The binder, a nanobody, covered a largely hydrophobic surface of a DUF192 domain-containing protein from a Micrarchaeota archaeon, formed by a helix and nearby loops. The structures were models, and every effect described here came from comparing computed interfaces rather than from measurement. Residues were numbered sequentially along each chain, not by an antibody scheme.

Target sequence: MQCASILKNDRILWTALAAKTLFEKARGLMFRAKAIPLLFDFGRDGSRANAIHSIFCPVFDAVFLNERKRVVCIMENVKPFQLLLYSQKPCRFLIELPQGESRKVKMGDSLRWG

Starting nanobody: QVQLVEYGGGSVQAGGYLRLSCVASGSSLRILFAGWYRQAPGKERELVASIESTGETDYADSVKGRFTISRDNAKNTVYLQMNSLKPEDTAVYYCAAAFREDPFAAYWGQGTQVTVSS

Predicted complex (target, then binder):
Amino acid sequence: MQCASILKNDRILWTALAAKTLFEKARGLMFRAKAIPLLFDFGRDGSRANAIHSIFCPVFDAVFLNERKRVVCIMENVKPFQLLLYSQKPCRFLIELPQGESRKVKMGDSLRWG
Amino acid sequence: QVQLVEYGGGSVQAGGYLRLSCVASGSSLRILFAGWYRQAPGKERELVASIESTGETDYADSVKGRFTISRDNAKNTVYLQMNSLKPEDTAVYYCAAAFREDPFAAYWGQGTQVTVSS
């Protein structure tokens, strides 16, 4: 398991599990009773190519970031059983969060993690 | 392809117990993560309990301490022991699983009715 601290300016917003293995990426929030902070790297910018689903997931917030780690899309309260969710603007990174946590960021914010 | 079949549903008085099982049939697939979901009339399907290949489990708050999920990898079977049953546990219970051979695909069973009378 590998964790990443996600910062806005110099403040830690979340300590997220970085989904690295095939298993971690495939699972995401599936089969969890409650959402936890997860950080995904799609590998490159994309819109529809970097789509996600919420099948078998609890309700969660989604924050999409581009290659420069700027927020380009926020989805609050993603409901279970959605087949195709994607940022219209190109994104490379995704942060999945417990419901309500996306309110800590706004469109265009620059984030950092390590 | 893969079929999940639930067994063990039925009617029981409050305070009683039931054990559900979910049998995965198909080629020699190995369960990566699995869970039990339930759906009461007029409500959305919700996670009850889950288990992953490492043995790590998760439970809905409403069932913690009363329900136990377990698995038998040799039989490709997942169990849900339900103790101290309450009328609000009345629902159709569905098994769901994903397999190591294609961890991005997950499957539902057809469901089994559990009814708890006061």
């Amino acid at each position: 398991m590998q964790c990443a601290s996600i910062l806005k300016n110099d403040r830690i917003l979340w300590t997220a599990l970085a989904a690295k293995t095939l298993f971690e990426k495939a699972r995401g929030l599936m089969f969890r009773a409650k959402a936890i902070p997860l950080l995904f790297d799609f590998g490159r910018d994309g819109s529809r190519a970097n789509a996600i689903h919420s099948i078998f997931c609890p309700v969660f917030d989604a924050v999409f970031l581009n290659e420069r780690k700027r927020v380009v899309c926020i989805m609050e309260n993603v409901k279970p059983f959605q087949l195709l969710l994607y940022s219209q603007k190109p994104c490379r990174f995704l942060i999945e969060l417990p419901q309500g946590e996306s309110r800590k960021v706004k469109m265009g914010d620059s984030l950092r993690w390590g | 392809q893969v079929q999940l079949v639930e067994y063990g549903g039925g009617s029981v008085q409050a305070g009683g117990y039931l054990r559900l099982s979910c049998v995965a049939s198909g080629s020699s697939l190995r369960i990566l993560f699995a869970g039990w979901y339930r759906q009461a009339p007029g409500k959305e399907r919700e996670l009850v309990a889950s288990i992953e290949s490492t043995g790590e489990t998760d439970y809905a708050d409403s069932v913690k301490g009363r329900f136990t999920i377990s698995r038998d990898n040799a039989k490709n079977t997942v169990y849900l022991q339900m103790n101290s049953l309450k009328p609000e546990d009345t629902a159709v219970y569905y098994c769901a699983a994903a397999f190591r051979e294609d961890p991005f695909a997950a499957y539902w069973g057809q469901g089994t009715q559990v009814t708890v009378s006061s």

The target's helix presented L22, F23, A26 and R27, and its loops supplied M30, F31, R32, A33, K34, F56 and F81. The nanobody's CDR1 and CDR3 met the helix, while its framework lay against the loops. All replacements were in the nanobody, and each mutant was compared with the parent sequence, the best design up to that point.

F33Q+F104L was disfavored by the calculation. In the parent sequence, F33 of CDR1 rested against target R27, M30 and F31, and F104 of CDR3 covered target L22 and A26. The mutant could not be placed reliably. Losing both rings may have removed too much hydrophobic surface, although their effects could not be separated.

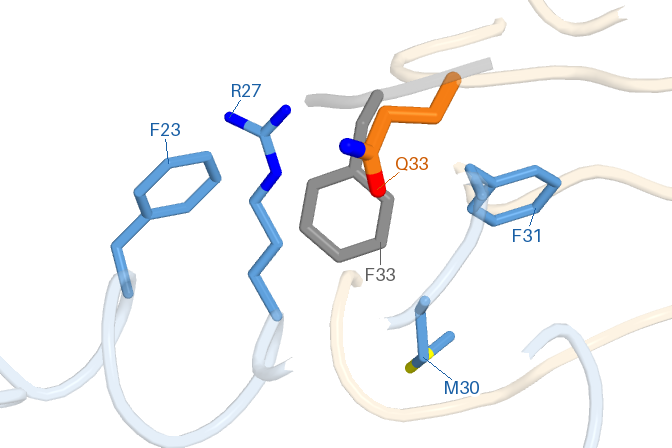
F33Q is shown with target F23, R27, M30 and F31, with the old side chain gray, the new one orange and target residues blue. In every panel, a dashed line is a polar contact in that particular model; the description keeps to bonds found in a majority of the models.

Y59F+Y107M gave stronger predicted binding and became the parent sequence. Before and after replacement, position 59 in CDR2 only grazed target A33, as position 107 in CDR3 did target F56. These contacts did not explain the gain.

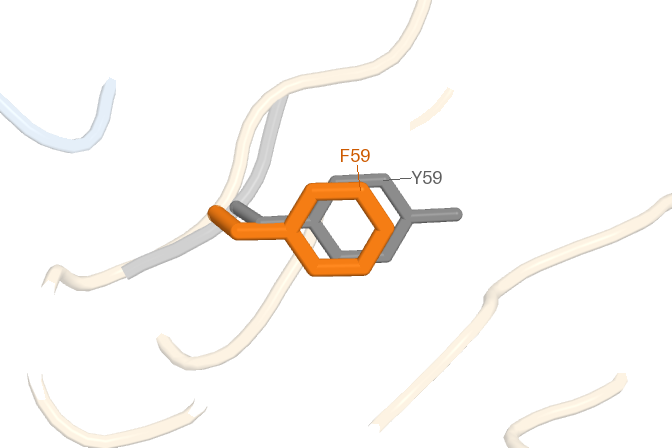
Y59F is shown, with no target residue near enough to draw.

For F33Y+E52R+F104P+M107Y, predicted binding was much weaker, and no dependable complex emerged. E52 of CDR2 had formed a salt bridge with target R27, so arginine there would have set two positive charges together. Proline also removed the ring covering target L22 and A26. Either could have contributed, but neither was tested alone.

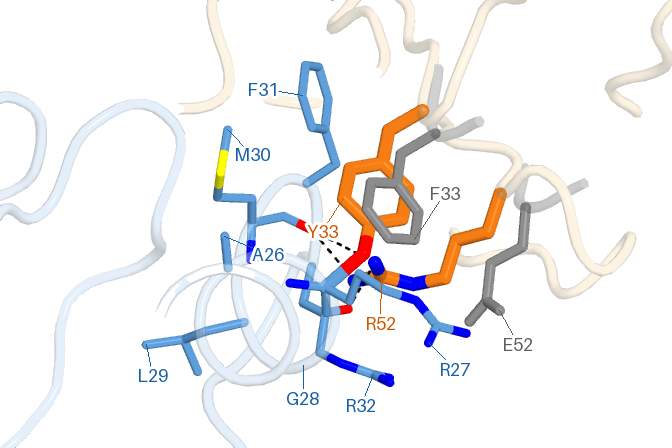
F33Y and E52R are shown with target residues A26 through R32.

F33I+F59R weakened predicted binding. The smaller isoleucine kept contact with target F31 but no longer reached R27, while arginine at 59 stayed peripheral. Nanobody Y37 gained a hydrogen bond to the target F31 backbone, but E52 and P103 lost packing against target R27 and A26, respectively. Thinner coverage of the helix may have been the cost.

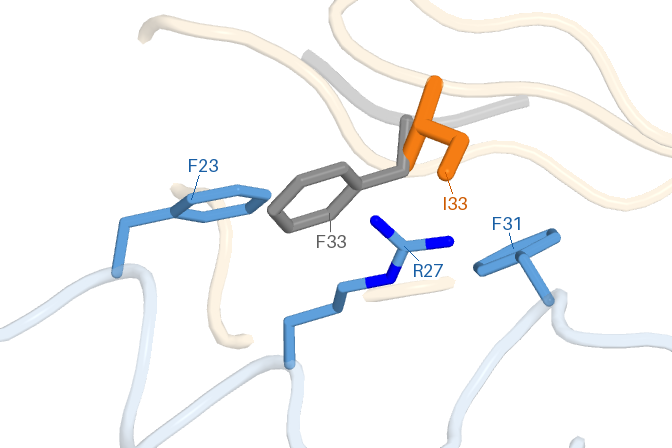
F33I is shown with target F23, R27 and F31.

The A98M+P103S mutant was disfavored by the calculation. Methionine reached from CDR3 to target F23 and F31, where alanine had only brushed F31, and nanobody F33 also picked up target F23. However, serine gave up the proline's contacts with target F23 and A26, and E52 lost packing against target R27. The losses appeared to outweigh the gains in this setting.

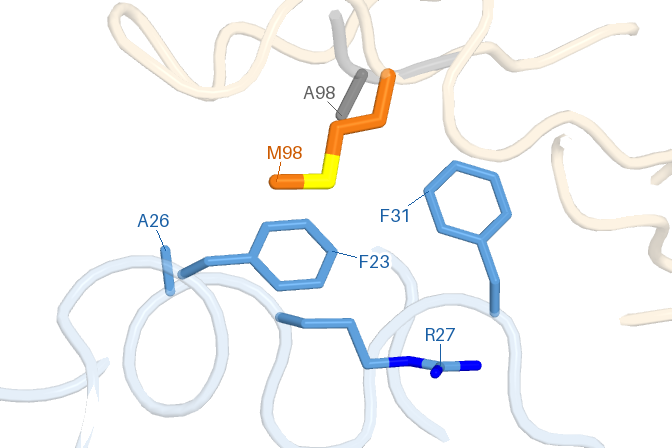
A98M is shown with target F23, A26, R27 and F31.

F33I+A97G+A98M+F104Y was favored by the calculation, and all four replacements were carried forward. M98 now lay across target F23, A26, R27, M30 and F31, and I33 met target F23, R27 and F31. Y104 still covered target L22 and A26, and G97 remained marginal. Nanobody Y37 gained a hydrogen bond to the target F31 backbone and D58 settled against target A33, while P103 and E52 lost packing on the helix. F33I and A98M had each appeared in a disfavored mutant, so their value probably depended on their neighbors. A smaller residue at 33 may have left room for methionine.

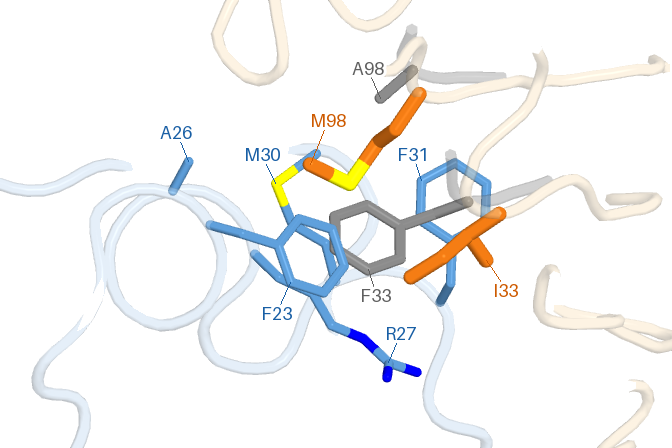
F33I and A98M are shown with target F23, A26, R27, M30 and F31.

P103S alone strengthened predicted binding and joined the parent sequence. The proline by now only skimmed target F23 and A26, and serine made no lasting contact. Nanobody Y104 gained target F23 and A106 gained target F31, although I33 and M98 lost some helix contacts. Removing proline may have let CDR3 settle differently, at less cost than earlier, when that residue still lay against the helix.

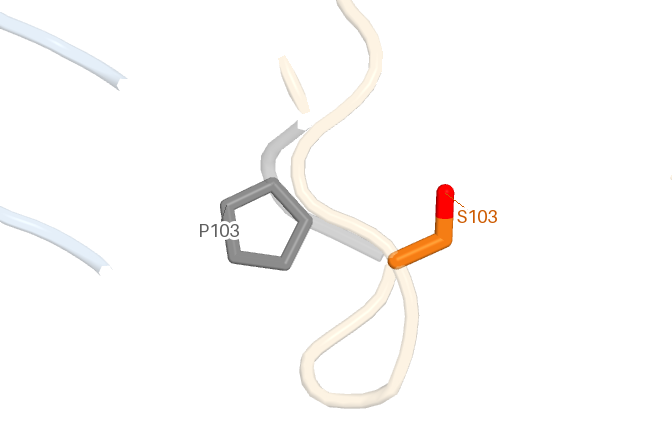
P103S is shown with the old binder superposed on the new pose and no target residue near enough to draw.

With Y104R, predicted binding was weaker. Arginine kept contact with target L22 and A26 but lost F23, and a new contact between M98 and target F31 did not compensate. A flexible, charged side chain probably suited this nonpolar patch less well than a ring.

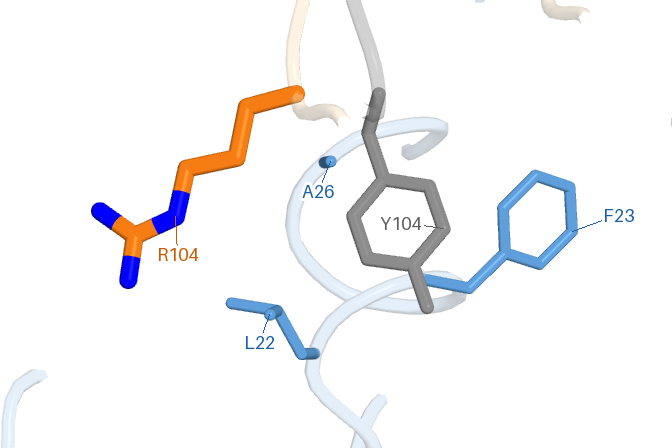
Y104R is shown with target L22, F23 and A26.

Y104F left predicted binding essentially unchanged, and tyrosine was retained. Phenylalanine covered the same target residues, L22, F23 and A26, suggesting that the ring mattered and the hydroxyl added little.

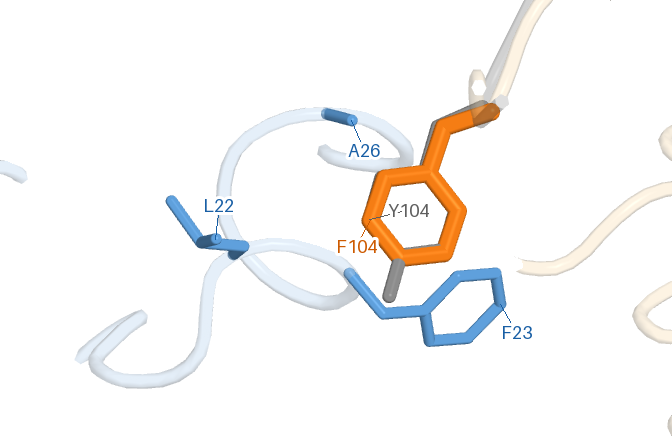
Y104F is shown with target L22, F23 and A26.

The calculation strongly disfavored L32G+G35L+F59Y+Y104F, for which it found no trustworthy arrangement. Glycine removed the CDR1 leucine that had rested on target F23, while leucine at 35 added bulk close to target F31. Because Y104F alone had been neutral and position 59 was peripheral, these two changes were the likelier causes.

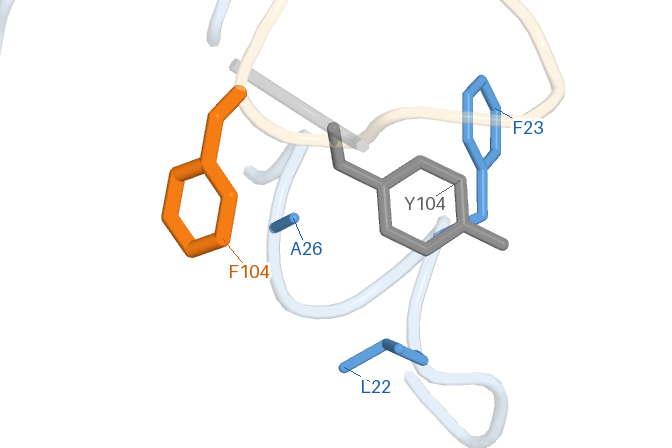
Y104F is shown with target L22, F23 and A26.

S50H made predicted binding much weaker. S50 of CDR2 had both touched target F31 and hydrogen-bonded to its backbone. Histidine kept the bond but not the packing. Nanobody L47 also lost target F31, and D58 lost its packing and backbone hydrogen bond with target A33. Despite new contacts from I33 and A106, the larger ring seemed to push this target loop away.

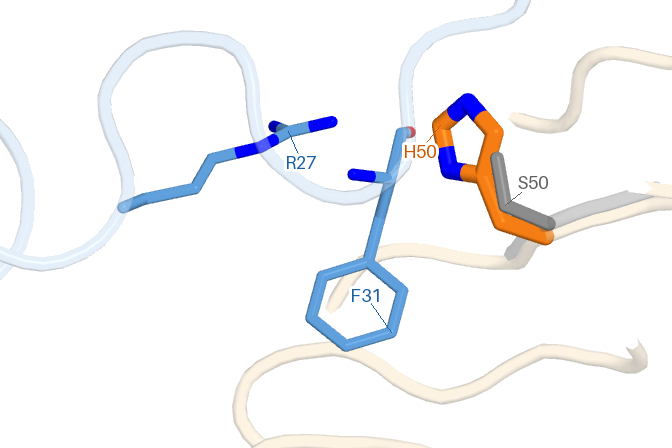
S50H is shown with target R27 and F31.

Predicted binding was also weaker for S50V. Valine has no side-chain hydroxyl; the hydrogen bond disappeared, and only a faint contact with target F31 remained. L47 and D58 suffered the same losses as with histidine, suggesting that even a modest, branched side chain fitted poorly here.

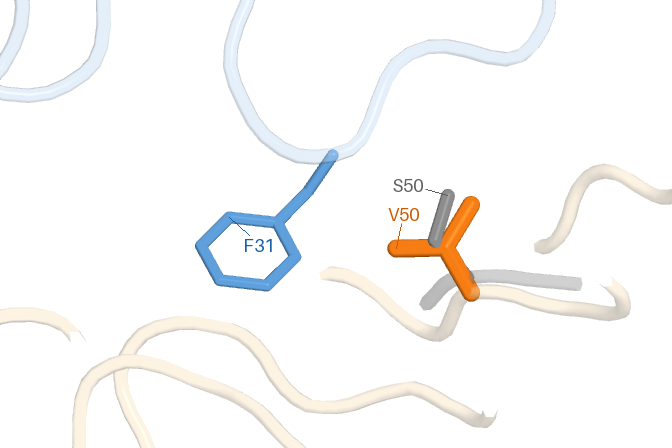
S50V is shown with target F31.

M98A was strongly disfavored by the calculation. Methionine had spanned target F23, R27 and M30, whereas alanine merely grazed F31. Nanobody Y104 also lost target L22 and F23. This single replacement indicated that, in this parent sequence, the long side chain both filled the space beside the helix and helped position the neighboring ring.

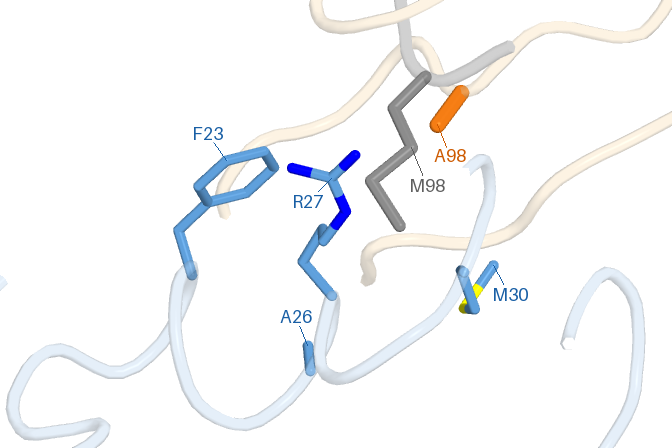
M98A is shown with target F23, A26, R27 and M30.

For I33Y, predicted binding was far weaker. Isoleucine had contacted only target F31, whereas tyrosine also reached F23 and R27 and hydrogen-bonded to R27. M98 gained target F31 while A106 lost it. The richer contacts did not explain the outcome, although the ring may have crowded the space that M98 now occupied.

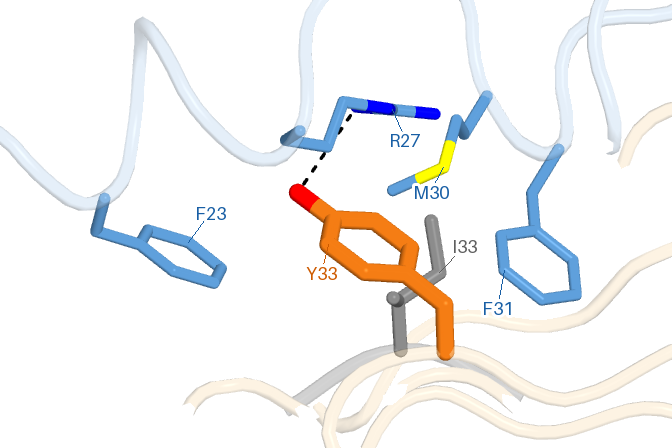
I33Y is shown with target F23, R27, M30 and F31.

G97D greatly weakened predicted binding. Glycine had been in slight contact with target F31, whereas aspartate made no persistent contact and the nanobody adopted a different pose. A charged side chain at the base of CDR3 may have been hard to accommodate near this hydrophobic surface.

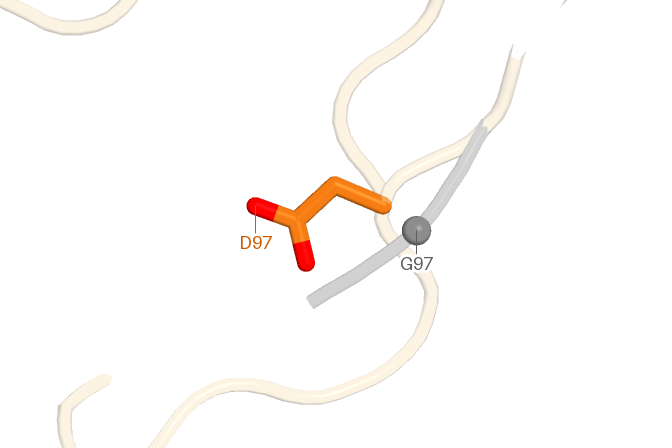
G97D is shown with the old binder superposed on the new pose and no target residue near enough to draw.

The S50Q mutant was heavily disfavored by the calculation and yielded no reliable complex. Glutamine can form hydrogen bonds, but it was probably too long to replace serine against target F31, consistent with the results for histidine and valine.

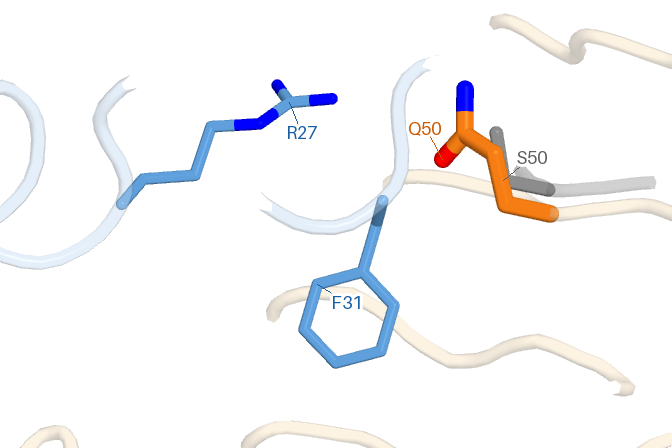
S50Q is shown with target R27 and F31.

The best design overall carried F33I+Y59F+A97G+A98M+P103S+F104Y+Y107M. Its predicted binding was much stronger than that of the starting nanobody, and its interface was modelled with moderate confidence.

Final nanobody: QVQLVEYGGGSVQAGGYLRLSCVASGSSLRILIAGWYRQAPGKERELVASIESTGETDFADSVKGRFTISRDNAKNTVYLQMNSLKPEDTAVYYCAGMFREDSYAAMWGQGTQVTVSS

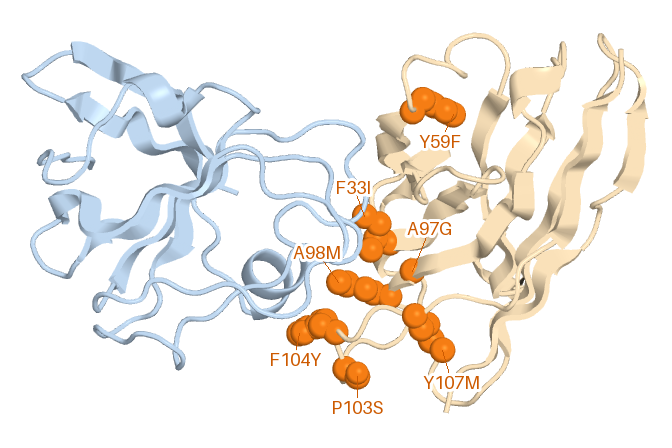
The final complex is shown with the target pale blue, the binder pale orange and side chains that differ from the start as orange spheres.

Taken together, the predictions favored a binder that enclosed target F31 and covered the nonpolar face of the helix. They favored a small hydrogen-bonding serine at nanobody position 50, a long hydrophobic methionine at 98 paired with a compact isoleucine at 33, and tyrosine or phenylalanine at 104 over target L22, F23 and A26. Serine was preferred to proline at 103 once that arrangement was in place.

The favored designs also kept nanobody L32 against target F23, L47 against target F31 to A33, and Y37, R45, A96, A106 and W108 around target F31, F56 and F81. Acidic E52 and D61 paired with target R27 and K34, and D58 bonded to the target A33 backbone, although none of these positions was varied alone. The calculation argued against larger residues at 50, charge at 97 or 104, truncation at 98, and tyrosine at 33, even where it added contacts.